A binder at this site on the MXAN-0049 immunity protein domain-containing protein, from Gammaproteobacteria, faces a mostly loop-built surface where acidic, basic and hydrophobic side chains sit close together. It has to cover the nonpolar groups without stranding the charged ones. All structures and binding outcomes here are computer predictions, not measurements.

Target: MPQNEYYIIERDDNDNYPLFAWDEPSGNFGLGRPIEIQGAVRLCLREPISPNFEWADFHKLPAPVFSQRIANMLTQMDIYGVQLVPAKVRNTKEAPSVEPHDYWFMHVWNRISCLDKELSKLDIGKKGRIWGIKKLVLDDEKLEQIELPERLIFNVAESTRILLIHESIKEAIMSVNPAGCRFFRVSEWNDDATFS

Starting nanobody: QVQLQESGGGLVQPGGSLRLSCAASGSGLIFRIMGWYRQAPGKQRELVAAIYYSGKPYYADSVKGRFTISRDNAKNTVYLQMNSLKPEDTAVYYCTALPFTDDPLYWGQGTQVTVSS

Here is the predicted structure of the unmutated complex.
């Protein structure tokens, strides 16, 4: 059952792990295709900022953003369908002369149509767009048609906010004992996990 | 399209109270954070209070103990109870909402709060 090999990464519920925001216009990262990397993207800490905040290893928004430790490992794996873009993250409460913190923005352009709409429990709007997921079920037959190296990390084409990570990648990420992330099996995940 | 509809602003004497409300309507989004910024004339916009979906609040130091933020998740509505108002609380107050699924912060049009005798 290929879908049992997939996980969804979420932020850890710890108030000292801050949220990130764009510190520039967001560009064309939502088009589902490779981009030409022309330098670091600029991000900042989103208010409120805990006075005891910590620089975590993972931030889910505005896209998956990873510390250097995680990025080093991911680049060695040469993962199809992703690009790691340098990111500079500043604390807006500090003087502009303070050096920004180095991170890596993960641009995922690999999109796979693998949602099982009949077995999933979905909140669908009038225009047919999926805005909520109460139960996520993948189509194992569609997944089996794709070679494993091309389905290690991808967005679900039917709802591109859903990022699926193969267990081999999840194990690699967890091997560095990262701060700030949790992994959920697809069978155990729904939108409530995002809300925590 | 998400619309943030603010109400409850107005003129009040020092020491008085106002309650701001802001309802989000439109797309059925769920918001990670709802909150209030304010901007006085000639000053930078500042975060006044914010509240997470869980109900955990945040307050700027200047309003702690005087302001209370709350939210009703079923109605996608955030409230700001402002007590012991001072002239320095005079500003335009902006409702904000940060969705779980979209990085851009939504902003209301603003409501004027004026504290003067």

Numbering is sequential along each chain, not an antibody scheme. The parent sequence is the best design so far.

## Variant 1: I30→R, M34→L

Predicted affinity with these CDR1 substitutions improves. R30 rests against target F195, as isoleucine did, while position 34 makes no lasting contact either way. The pose shifts: binder R32 gains a salt bridge to target D13, and binder Y37 loses its hydrogen bond to target E47. Neither substitution can take sole credit, and both are carried forward.

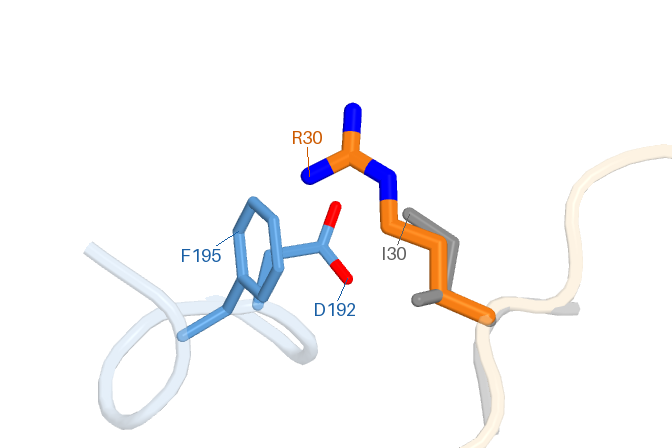
I30→R near target D192 and F195, with the old binder overlaid on the new pose (old side chain gray, new orange, target blue). The close-ups each come from a single predicted structure, whose polar contacts are dashed; the text counts only contacts that most of the models share.

## Variant 2: L98→I

Relative to the parent sequence, this CDR3 substitution seems to leave predicted complex formation about the same. Leucine only grazes target L19 and R46, whereas isoleucine packs against L19. L98 stays.

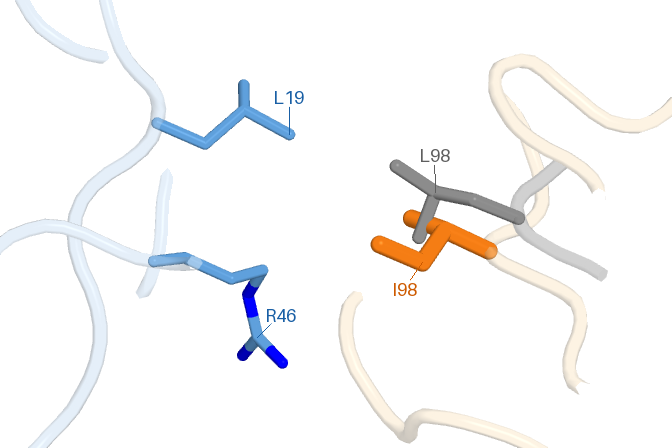
L98→I beside target L19 and R46.

## Variant 3: P104→N

Bearing this CDR3 substitution, the binder is predicted to bind more strongly. Neither residue steadily touches the target, so removing proline's rigid ring may act by letting the loop resettle. Binder Y37 regains target E47 and binder L98 meets target R46, although salt bridges to target R11 and D13 disappear. N104 is kept.

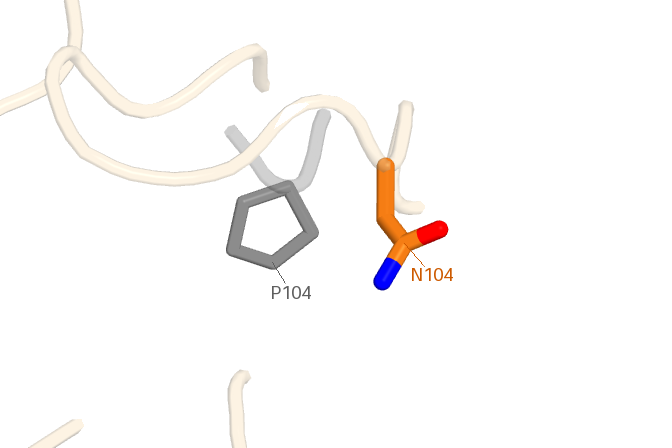
P104→N, with no target residue near enough to draw.

## Variant 4: I33→K

Predicted binding drops sharply with this CDR1 substitution. Isoleucine lies against target P48, and lysine yields no reliable pose. Putting a charge into a nonpolar contact is a plausible cause. I33 stays.

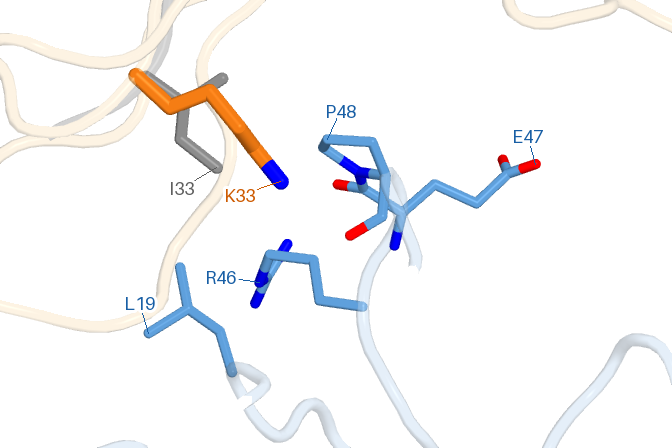
I33→K overlaid on the earlier pose, near target L19, R46, E47 and P48.

## Variant 5: R30→I, D103→T

This variant shows essentially unchanged predicted binding. Isoleucine still covers target F195 but forfeits the salt bridge R30 now makes with target D192. In CDR3, threonine preserves aspartate's backbone hydrogen bond to target R46 and its packing on target L61 and P62. A loss and a gain could be cancelling; neither substitution is kept.

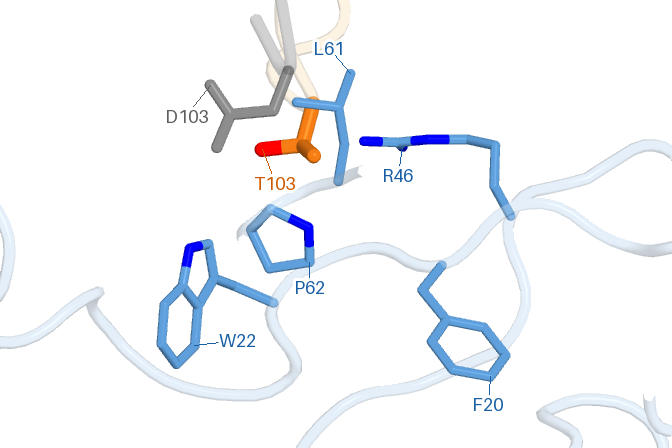
D103→T among target F20, W22, R46, L61 and P62.

## Variant 6: D102→N, D103→N

Predicted affinity improves with these CDR3 substitutions. Position 102 only brushes target L61 before and after, while N103 adds a hydrogen bond to target R46 alongside the backbone one. Amides shed water more cheaply than carboxylates and can donate hydrogen bonds, which may suit this partly nonpolar patch. Both are kept, with the credit undivided.

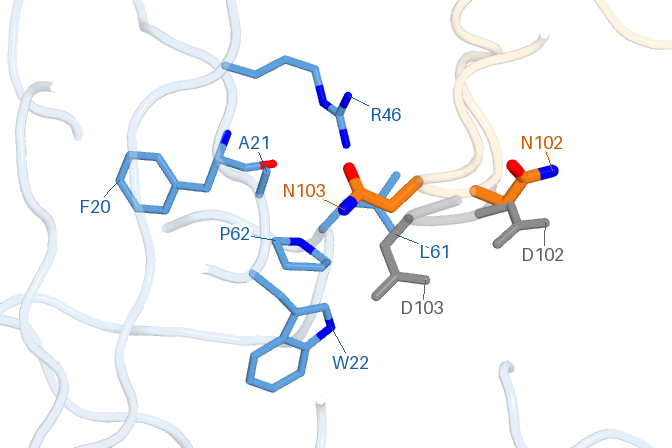
D102→N and D103→N near target F20, R46, L61 and P62.

## Variant 7: L98→I

Relative to the current parent sequence, isoleucine is predicted to favor complex formation. Leucine reaches only target R46, while isoleucine packs on both R46 and L19. Binder N103 also trades its extra R46 bond for hydrogen bonds to the backbone of target F20 and L61. This swap was neutral earlier, so its benefit apparently depends on the remodelled CDR3. I98 is kept.

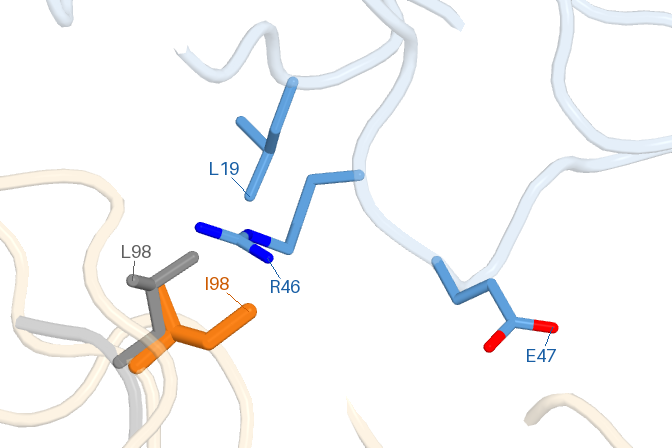
L98→I beside target L19, R46 and E47.

## Variant 8: R30→I, N103→T

Bearing these substitutions, the binder is predicted to bind less strongly. Position 30 loses its salt bridge to target D192, and binder I33 leaves target L19. T103 retains the hydrogen bond to the target F20 backbone but loses the one to L61. Either substitution could be responsible, and neither is kept.

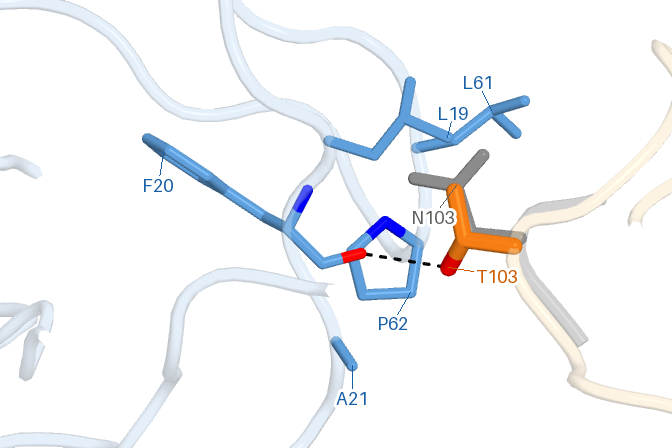
N103→T among target L19, F20, A21, L61 and P62.

## Variant 9: K56→H

Predicted binding stays about level with this CDR2 substitution. Lysine lies along target D15 and hydrogen-bonds to target N16, whereas the shorter histidine hardly reaches D15. Those lysine contacts seem dispensable, though K56 stays.

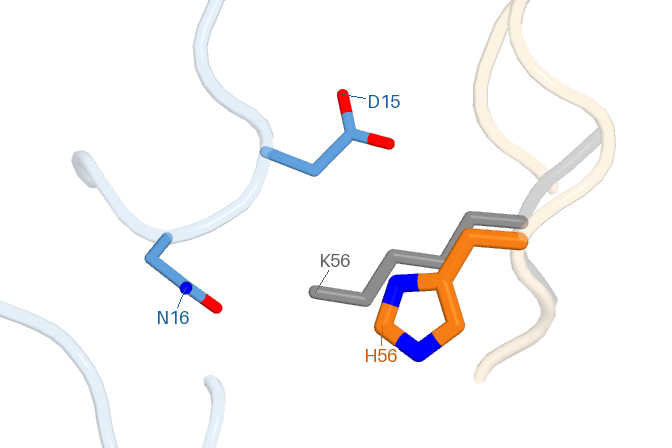
K56→H near target D15 and N16.

## Variant 10: K56→E, Y58→K

This CDR2 variant shows greatly reduced predicted binding. E56 places a negative charge beside target D15 and gives up the bond to target N16. K58 still touches target P48, but without an aromatic face to set against the proline ring. Both could hurt, and both are discarded.

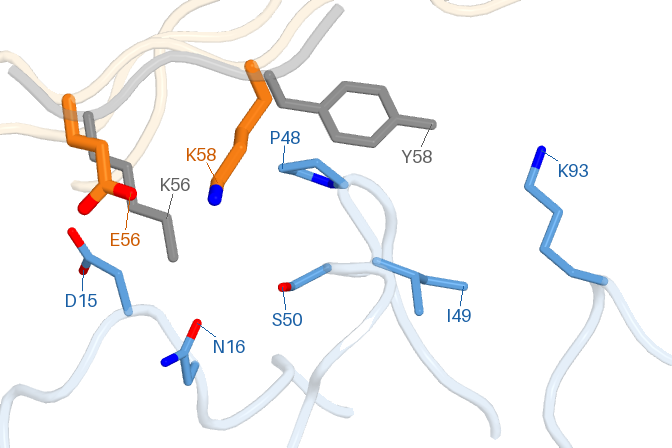
K56→E and Y58→K near target D15, N16, P48 and K93.

## Variant 11: R30→I

Predicted affinity is compromised. Packing on target F195 survives, but the salt bridge to target D192 goes, as does binder I33's contact with target L19. Arginine probably suits this spot because its aliphatic stem covers the ring while its tip pairs with the acid. R30 stays.

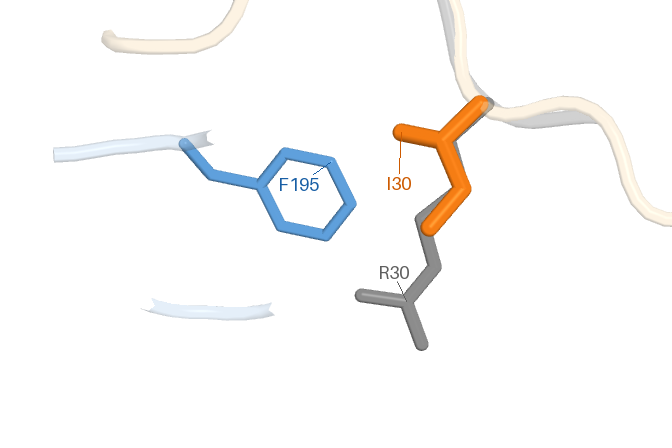
R30→I beside target F195, with the old binder overlaid on the new pose.

## Variant 12: N103→P

Relative to the parent sequence, proline is predicted to disfavor complex formation. It packs on target L61 and P62 and keeps the backbone bond to target R46. Lacking a polar side chain, it loses the hydrogen bonds to the target F20 and L61 backbone, a likely cost. N103 stays.

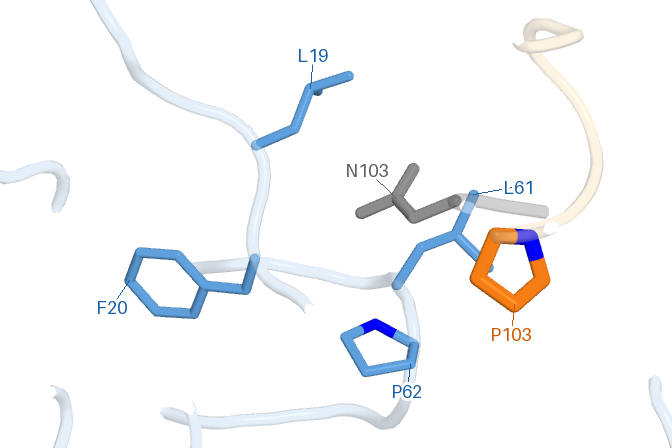
N103→P among target L19, F20, L61 and P62.

## Variant 13: R30→S, Y58→N

Bearing these substitutions, the binder is predicted to bind far less strongly. The smaller residues still touch target F195 and P48, respectively, but the salt bridge to target D192 is gone. Binder R32, I33 and K56 also lose contacts, suggesting a general loosening that cannot be assigned to one substitution. Neither is kept.

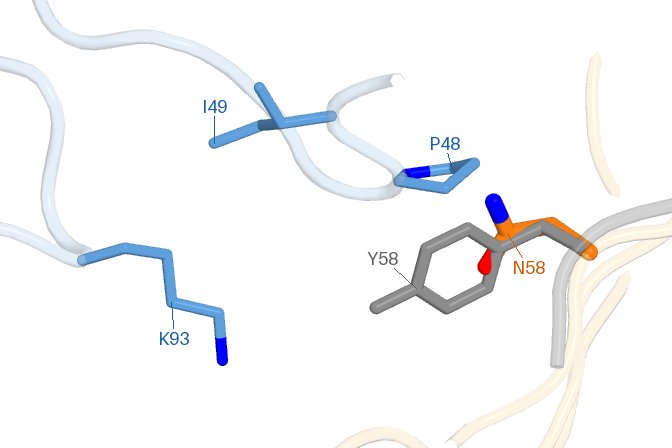
Y58→N near target P48, I49 and K93.

## Variant 14: N103→T

Predicted binding stays roughly level. Threonine loses the hydrogen bond to the target L61 backbone, but keeps the one to F20 and packs against both residues. That tolerance points to R30→I as the main liability in variant 8. N103 stays.

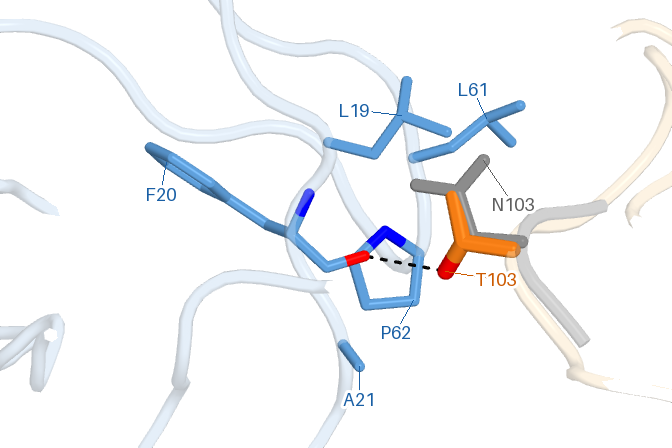
N103→T beside target L19, F20, A21, L61 and P62.

## Variant 15: Y52→R, I98→Y

This variant shows much weaker predicted binding. In CDR2, R52 gains a salt bridge to target D15, but leaves target P48 and approaches the like-charged target R11. Y98 still contacts target L19 and R46, though its bulk may contribute to the shifted pose, in which binder N103 loses its bond to target F20. Both substitutions are suspects, and neither is kept.

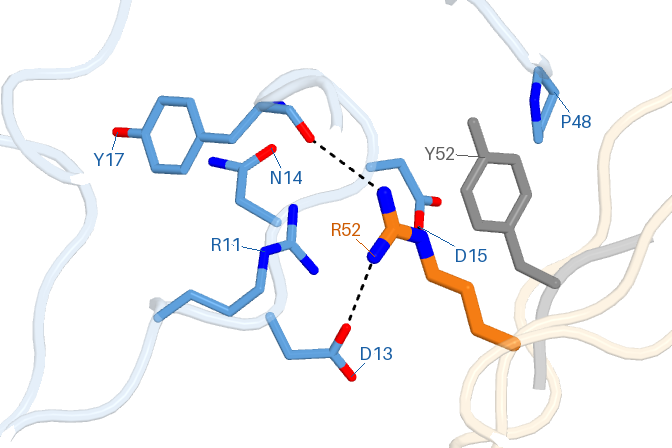
Y52→R near target R11, D13, D15 and P48.

## Variant 16: Y58→I, F100→L

Predicted affinity is compromised. I58 still meets target P48, and L100 in CDR3 touches target D192 as well as F195. However, binder L47 loses target E47 and binder Y52 loses target P48. Aliphatic side chains may fit these ring contacts less well, though the two effects are not separated. Neither is kept.

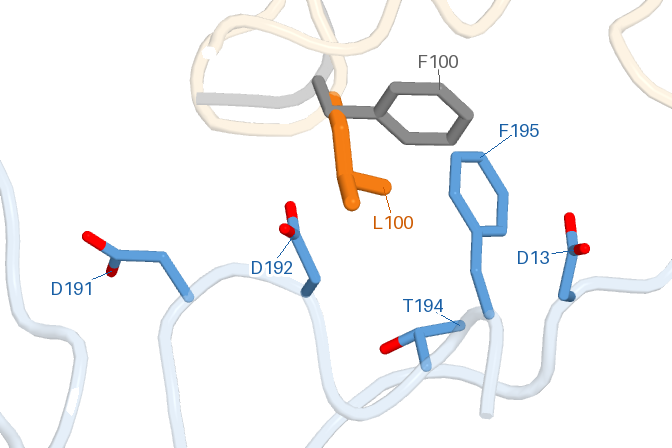
F100→L near target D192, T194 and F195.

## What this target wants

The best design is variant 7, carrying I30→R, M34→L, L98→I, D102→N, D103→N and P104→N. It has a confident modelled interface and far better predicted binding than the start.

Final sequence: QVQLQESGGGLVQPGGSLRLSCAASGSGLRFRILGWYRQAPGKQRELVAAIYYSGKPYYADSVKGRFTISRDNAKNTVYLQMNSLKPEDTAVYYCTAIPFTNNNLYWGQGTQVTVSS

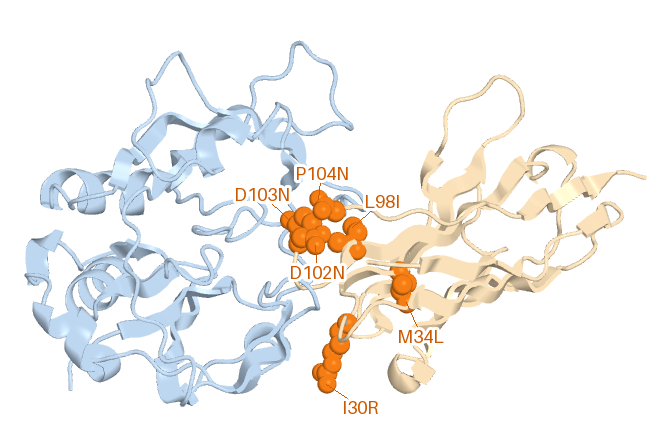
The final complex, with target pale blue, binder pale orange and substituted side chains as orange spheres.

The predictions favor nonpolar cover for target P48, supplied by binder I33, L47, A50, Y52 and Y58, and for target F195, supplied by binder F100 and R30. Arginine at 30 is preferred, probably because it also pairs with target D192. Binder R32 and Y37 add polar links to target D13 and E47, though neither was varied.

In CDR3, they favor isoleucine at 98 against target L19 and R46, given asparagines at 102 to 104. Position 103 suits a small, neutral hydrogen-bonding side chain, asparagine or threonine, that reaches the target backbone.

Avoid lysine at 33, isoleucine at 30 and proline at 103 or 104. Be wary of placing like charges beside target D15 or R11, or of removing the aromatics at 52, 58 and 100, although those changes were only tried in pairs.